# A minibinder for a VRR-NUC domain-containing protein

A tryptophan, in a loop joining a helix to a β-strand, marked the site on the target, a VRR-NUC domain-containing protein from the Terrabacteria group. All structures and binding outcomes were computed rather than measured.

Target sequence: MPKQIDHNQPEIVAALRAAGATVQHLHEVGKGCPDLLVGFRGVNYLLEIKNPNTKGKLTPAEAGWHLMWCGSSMIVNSIDEALAAIGALA

Starting binder, 70 residues: SRIERLVREYRAGEKWFVAESTEEAMELGRRLAERLGLRAPTLIYVKRENGRIRKYFRIPEGPAPYYDVR

Structure prediction before any mutation:
Amino acid sequence: MPKQIDHNQPEIVAALRAAGATVQHLHEVGKGCPDLLVGFRGVNYLLEIKNPNTKGKLTPAEAGWHLMWCGSSMIVNSIDEALAAIGALA
Amino acid sequence: SRIERLVREYRAGEKWFVAESTEEAMELGRRLAERLGLRAPTLIYVKRENGRIRKYFRIPEGPAPYYDVR
């Protein structure tokens, strides 16, 4: 089942693209997959976006995904945090 | 060494560590997992705190709810 799109996700995606990143939405993958795959200056990043207005928890599927994933992933909930996560802020 | 200190802190019960960059968090998390014999490397929280961006990282454990990073 696709995960719900967070309220601030469109604003974060727009900011990432404006900074020069390529963004692929992953919400249709399901199974707890993070929200975004972001390419920036030769590096791939997986970003999970949490809205401050949510319940403040990872869903069980999201928690399971992060536990099983043998790469890195990142959690952000604002434009500034997302830009900092990929190194687009100086 | 920095990694030897992180291993000792993890074994003493510390769960969250601070990095100065995303790349450092990824690298230290990978090395920490290797030293501990763990397969799951790094979950990174990037948080604005008091006007400053902080990058916390941990090795994920179990089906955990949100935790304060402090």

The binder's second strand paired with the target's Ser73–Ile75 strand. Each variant was made from, and compared with, the best design so far, called the reference. Residues belong to the binder unless marked as the target's.

## Variant 1

With glutamine in place of Met26 and glutamate in place of Arg48, predicted affinity decreased. Gln26 hydrogen-bonded to target Ser72 but lost methionine's contact with target Tyr45. On the second strand, Glu48 turned a salt bridge with target Asp80 into a meeting of like charges, a likely penalty.

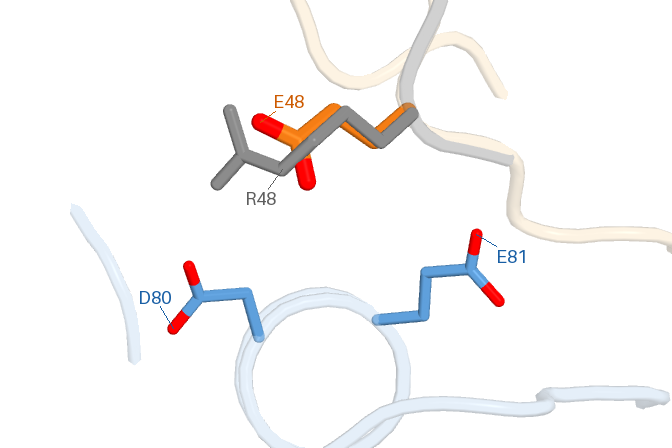
Glutamate (orange) in place of Arg48 (gray), with target Asp80 and Glu81 (blue). Each close-up shows one of several predicted models, with close polar atoms joined by dashes; a bond that most other predictions lack is treated as absent in the text.

## Variant 2

Given valine in place of Thr42 and methionine in place of Leu43, binding was expected to be about the same. Val42, just before the second strand, added a backbone hydrogen bond to target Gly71. Met43 stayed against target His66 but left target Ile75, so gain and loss may have cancelled.

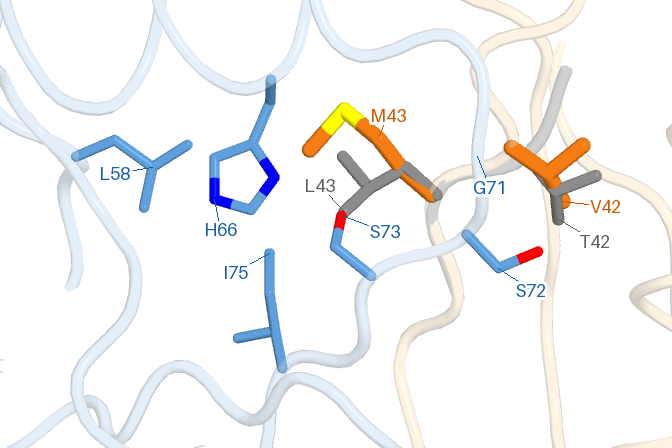
Valine in place of Thr42 and methionine in place of Leu43, with target His66, Gly71 and Ile75.

## Variant 3

The variant with valine in place of Leu38, asparagine in place of Thr42 and serine in place of Pro65 was predicted to bind better and became the reference. Asn42, whose amide can donate and accept hydrogen bonds, bonded to target Ser72 and added a backbone bond to target Gly71. Positions 38 and 65 made no lasting contact, leaving Asn42 the likeliest contributor, though it was not tested alone.

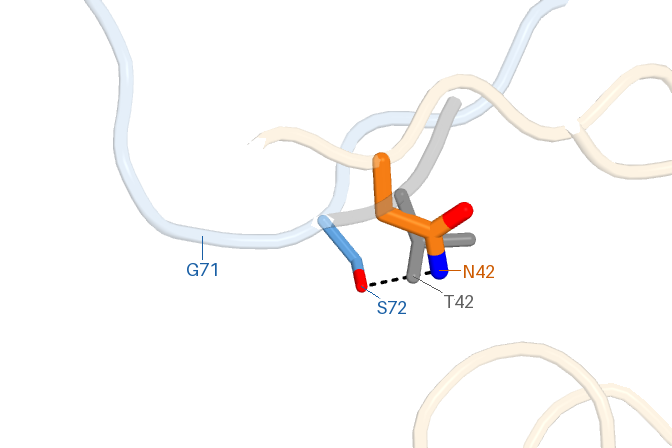
Asparagine in place of Thr42, with target Gly71 and Ser72.

## Variant 4

With valine in place of Tyr45, tryptophan in place of Ile53 and methionine in place of Ser65, predicted affinity fell sharply. No reliable binding arrangement emerged. Tyr45 had rested on target Ile75, and Ile53 on target Glu81 and Ala84, so shrinking one or enlarging the other may have spoiled the fit.

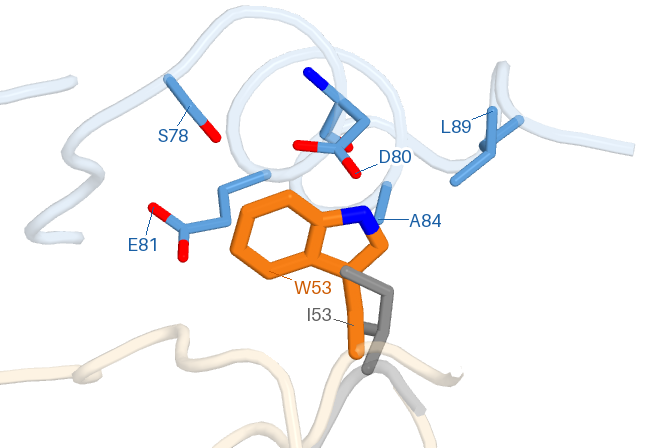
Tryptophan in place of Ile53, laid onto the earlier pose, with target Glu81, Ala84 and Leu89.

## Variant 5

Given tyrosine in place of Lys55 and alanine in place of Tyr66, improved binding was expected, and both were carried forward. On the third strand, Tyr55 kept lysine's packing and hydrogen bond at target Ala84. Ala66 only grazed target Met68, while Ile53 gained target Leu89. These small shifts did not clearly explain the improvement.

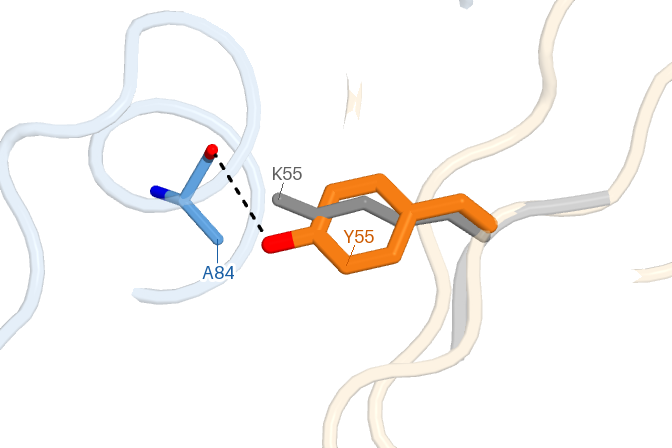
Tyrosine in place of Lys55, with target Ala84.

## Variant 6

The variant with alanine in place of Pro41 and histidine in place of Ile44 was predicted to bind worse. Ala41 lost only a marginal contact. His44 preserved the strand pairing but set a polar ring against target Met74, perhaps a poor match for that hydrophobic side chain. Tyr55 also lost its hydrogen bond.

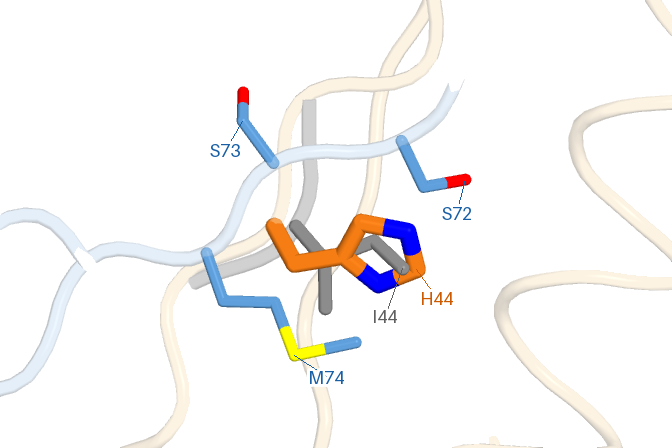
Histidine in place of Ile44, with target Ser72, Ser73 and Met74.

## Variant 7

With aspartate in place of Asn42, proline in place of Tyr55 and aspartate in place of Pro63, predicted affinity dropped steeply. The binder could not be placed with confidence. Proline lacks a backbone NH and may have disrupted the third strand where Tyr55 had held target Ala84, though either new charge could have contributed.

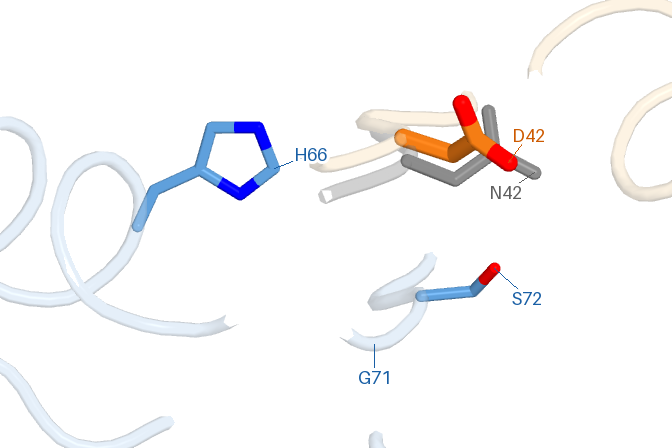
Aspartate in place of Asn42, with target His66, Gly71 and Ser72.

## Variant 8

Given phenylalanine in place of Ile44 and tyrosine in place of Ala66, modelled binding improved, giving a new reference. Phe44 kept the strand pairing and covered target Ser72 as well as target Met74. The restored Tyr66, in the third helix, now lay against target Ala63, His66 and Leu67. Both rings plausibly buried more surface.

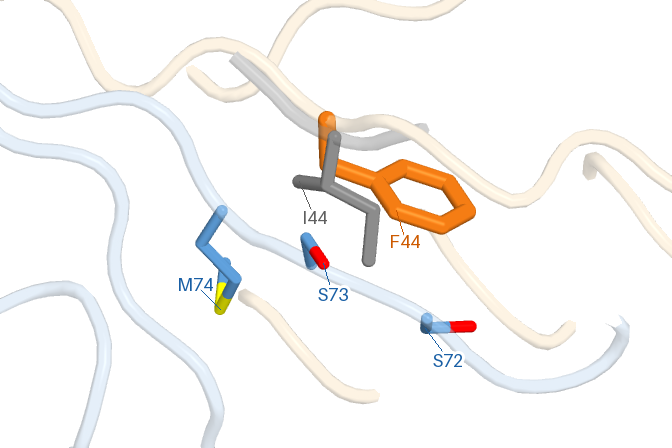
Phenylalanine in place of Ile44, with target Ser72, Ser73 and Met74.

## Variant 9

The variant with glutamate in place of Arg39 and glutamine in place of Lys47 was judged roughly equivalent in predicted binding. Position 47 remained peripheral. Glu39 gave up the loop's hydrogen bonds to the backbone of target Leu67 and Trp69, suggesting that they were dispensable here.

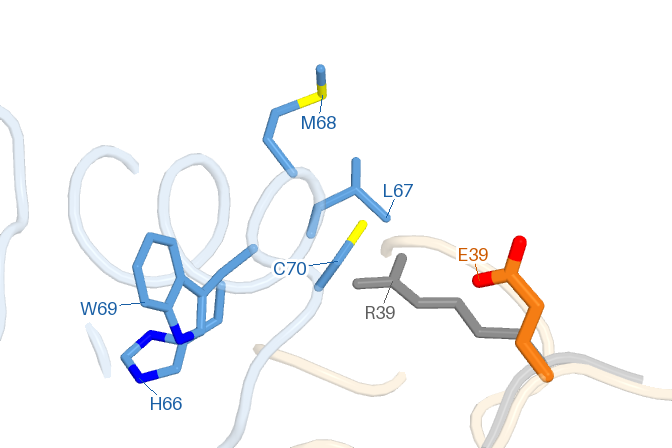
Glutamate in place of Arg39, with target His66 through Cys70.

## Variant 10

With leucine in place of Arg39 and tyrosine in place of Leu43, predicted affinity decreased greatly. Leu39 lost the same bonds as Glu39 had, so that loss alone seemed an insufficient explanation. Tyr43 kept target His66 and Ile75 but lost target Leu58. A hydrophobic loop residue or an ill-fitting ring could have been responsible.

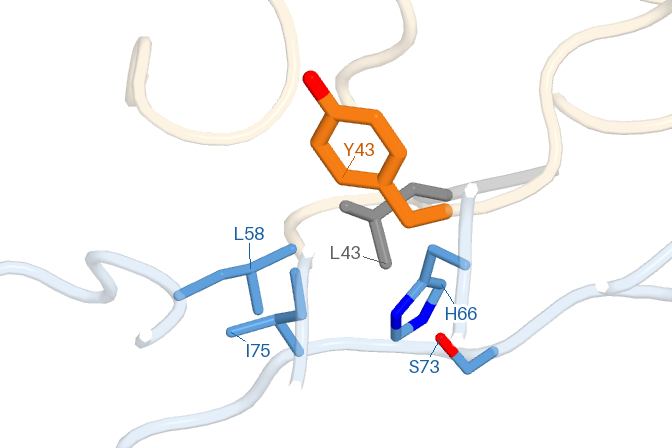
Tyrosine in place of Leu43, with target Leu58, His66 and Ile75.

## Variant 11

Given asparagine in place of Pro63 and asparagine in place of Arg70, expected binding was essentially unaltered. Position 63 let go of target Leu67, and Asn70 merely brushed target Lys57. Tyr67 picked up target His66 and Leu67, possibly offsetting packing lost elsewhere.

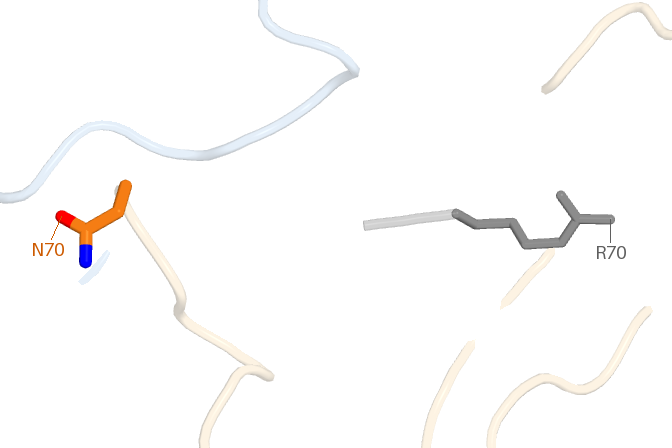
Asparagine in place of Arg70, with the old binder laid onto the new pose and no target residue near enough to draw.

## Variant 12

The variant with glutamate in place of Met26 and arginine in place of Leu43 was predicted to bind about as well as the reference. Glu26, in the second helix, hydrogen-bonded to target Ser72. Arg43 retained target Leu58, His66 and Ile75, its aliphatic stem probably standing in for leucine.

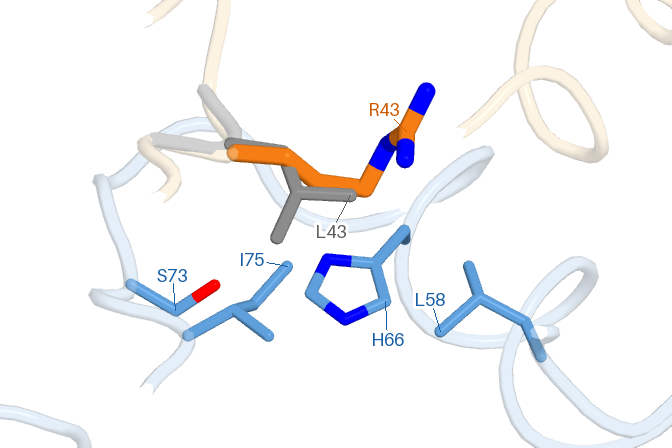
Arginine in place of Leu43, with target Leu58, His66 and Ile75.

## Variant 13

With isoleucine in place of Arg39 and tryptophan in place of Val69, computed affinity fell a long way. Neither new residue held a steady contact. Arginine's hydrogen bonds disappeared, as did valine's packing against target Gly56 and Lys57, a loop surface for which tryptophan may have been too large.

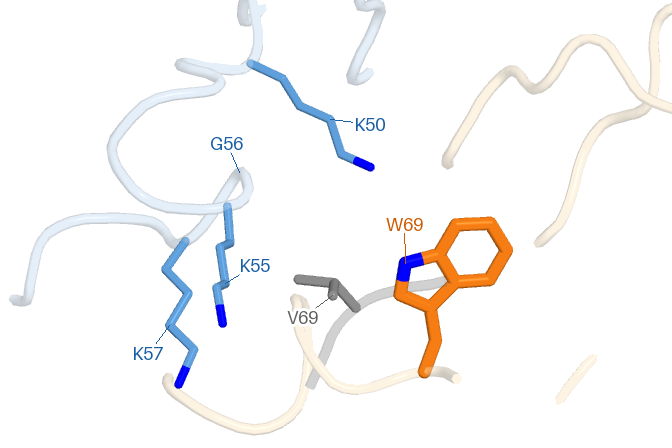
Tryptophan in place of Val69, with target Lys55, Gly56 and Lys57.

## Variant 14

Given tyrosine in place of Lys47 and methionine in place of Arg48, little change in binding was expected. Tyr47 stayed at the margin. Met48 traded the salt bridge for packing on target Asp80 and Glu81. Read alongside variant 1, this suggested that avoiding negative charge mattered more than keeping a positive one.

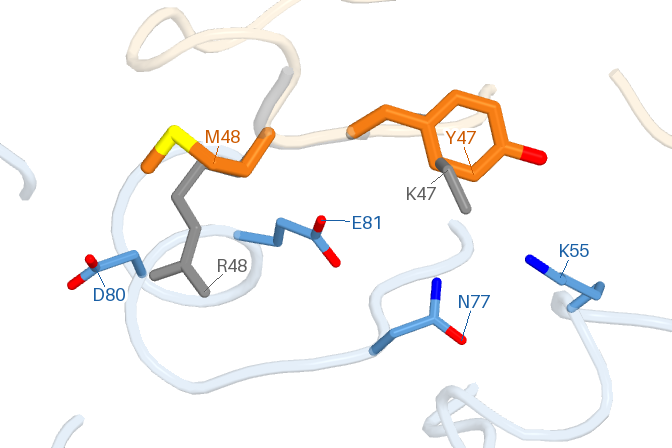
Tyrosine in place of Lys47 and methionine in place of Arg48, with target Asn77, Asp80 and Glu81.

## Variant 15

The variant with valine in place of Ile53 and histidine in place of Tyr67 was comparable to the reference in modelled binding. The shorter Val53 kept target Ala84 but lost target Leu89, and His67 left target Pro60 and Ala63. Those contacts were apparently expendable, or compensated by Tyr55 reaching target Met74.

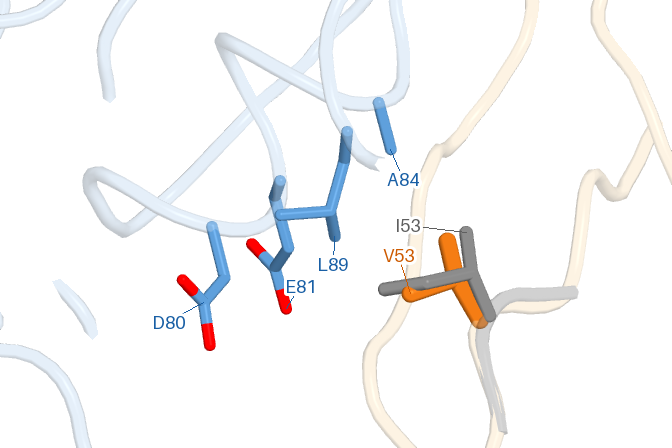
Valine in place of Ile53, with target Ala84 and Leu89.

## Variant 16

With arginine in place of Pro63 and lysine in place of Arg70, predicted affinity increased, and both replacements entered the reference. Proline had leaned on target Leu67, whereas the longer Arg63 hydrogen-bonded to the backbone of target Pro60. Tyr66 gained target Leu58. Position 70 remained unengaged, so the gain probably came from the third helix.

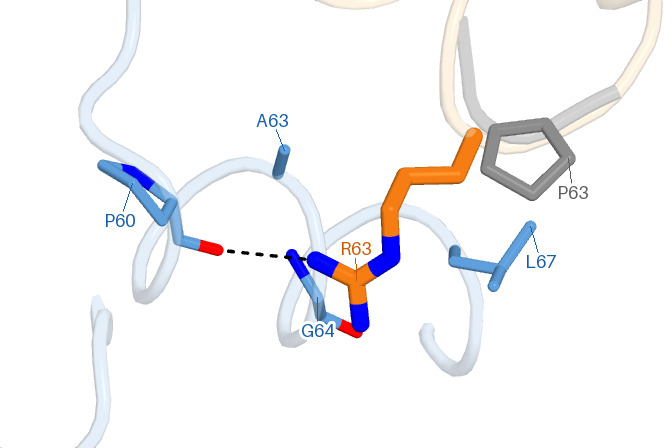
Arginine in place of Pro63, with target Pro60 and Leu67.

## Variant 17

Given threonine in place of Asn42 and isoleucine in place of Phe44, greatly diminished binding was expected. Strand pairing survived both reversions, but Thr42 lacked the hydrogen bonds that Asn42 by then made to the backbone of target His66 and Trp69. Position 44 shifted from target Ser72 to target Met74, and Arg63 lost its bond. Side-chain fit seemed to matter beyond the pairing itself.

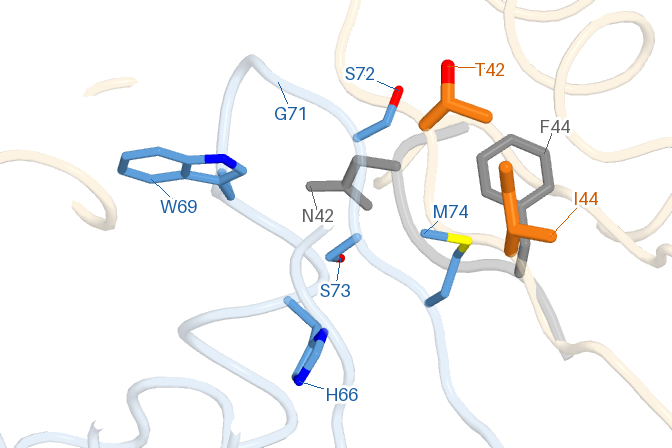
Threonine in place of Asn42 and isoleucine in place of Phe44, with target His66, Trp69, Ser72 and Met74.

## Variant 18

The variant with isoleucine in place of Arg39 and alanine in place of Gly62 was predicted to bind far worse. Isoleucine could not reproduce arginine's bonds to the backbone of target His66, Leu67 and Trp69. Ala62 lost a faint contact with target Leu67, and Arg63 and Tyr66 also shed contacts, perhaps because the third helix moved.

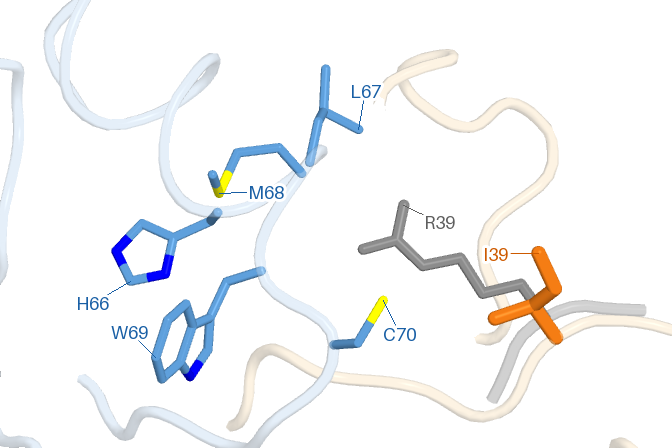
Isoleucine in place of Arg39, with target His66, Leu67 and Trp69.

## The resulting design

Variant 16 was the best overall, with a confidently modelled interface and far better predicted binding than the start. It carried Val38, Asn42, Phe44, Tyr55, Arg63, Ser65 and Lys70.

Final sequence: SRIERLVREYRAGEKWFVAESTEEAMELGRRLAERLGVRAPNLFYVKRENGRIRYYFRIPEGRASYYDVK

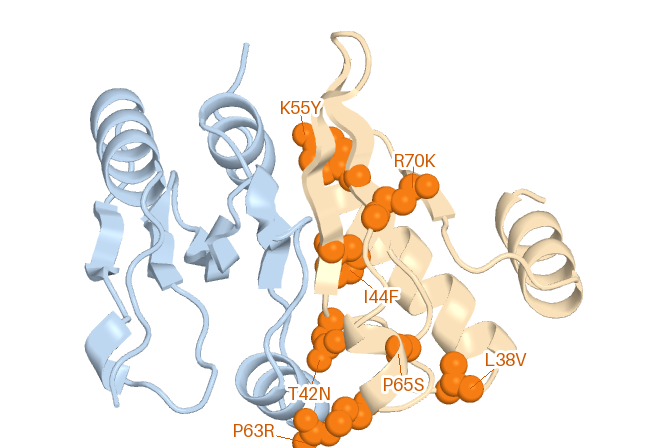
The final complex, with the target pale blue, the binder pale orange and side chains differing from the start as orange spheres.

## What the predictions favored

The predictions favored a strand paired with target Ser73 and Ile75, with a hydrogen-bonding amide at 42, an aliphatic stretch at 43, a nonpolar ring at 44 and the unvaried Val46 packed alongside. Toward the target's last helix, they favored a long positive or neutral side chain at 48, a compact hydrophobic one at 53 and tyrosine at 55. On the other flank, they favored Arg39 and Arg63 bonding to target backbone, with Tyr66 and Val69 supplying packing.

The most consistent warning was against leucine or isoleucine at 39, although glutamate was tolerated. Poorer predictions also accompanied acids at 42, 48 or 63, tyrosine at 43, histidine at 44, valine at 45, proline at 55 and tryptophan at 53 or 69. Every variant combined replacements, so each single-position preference remained an inference.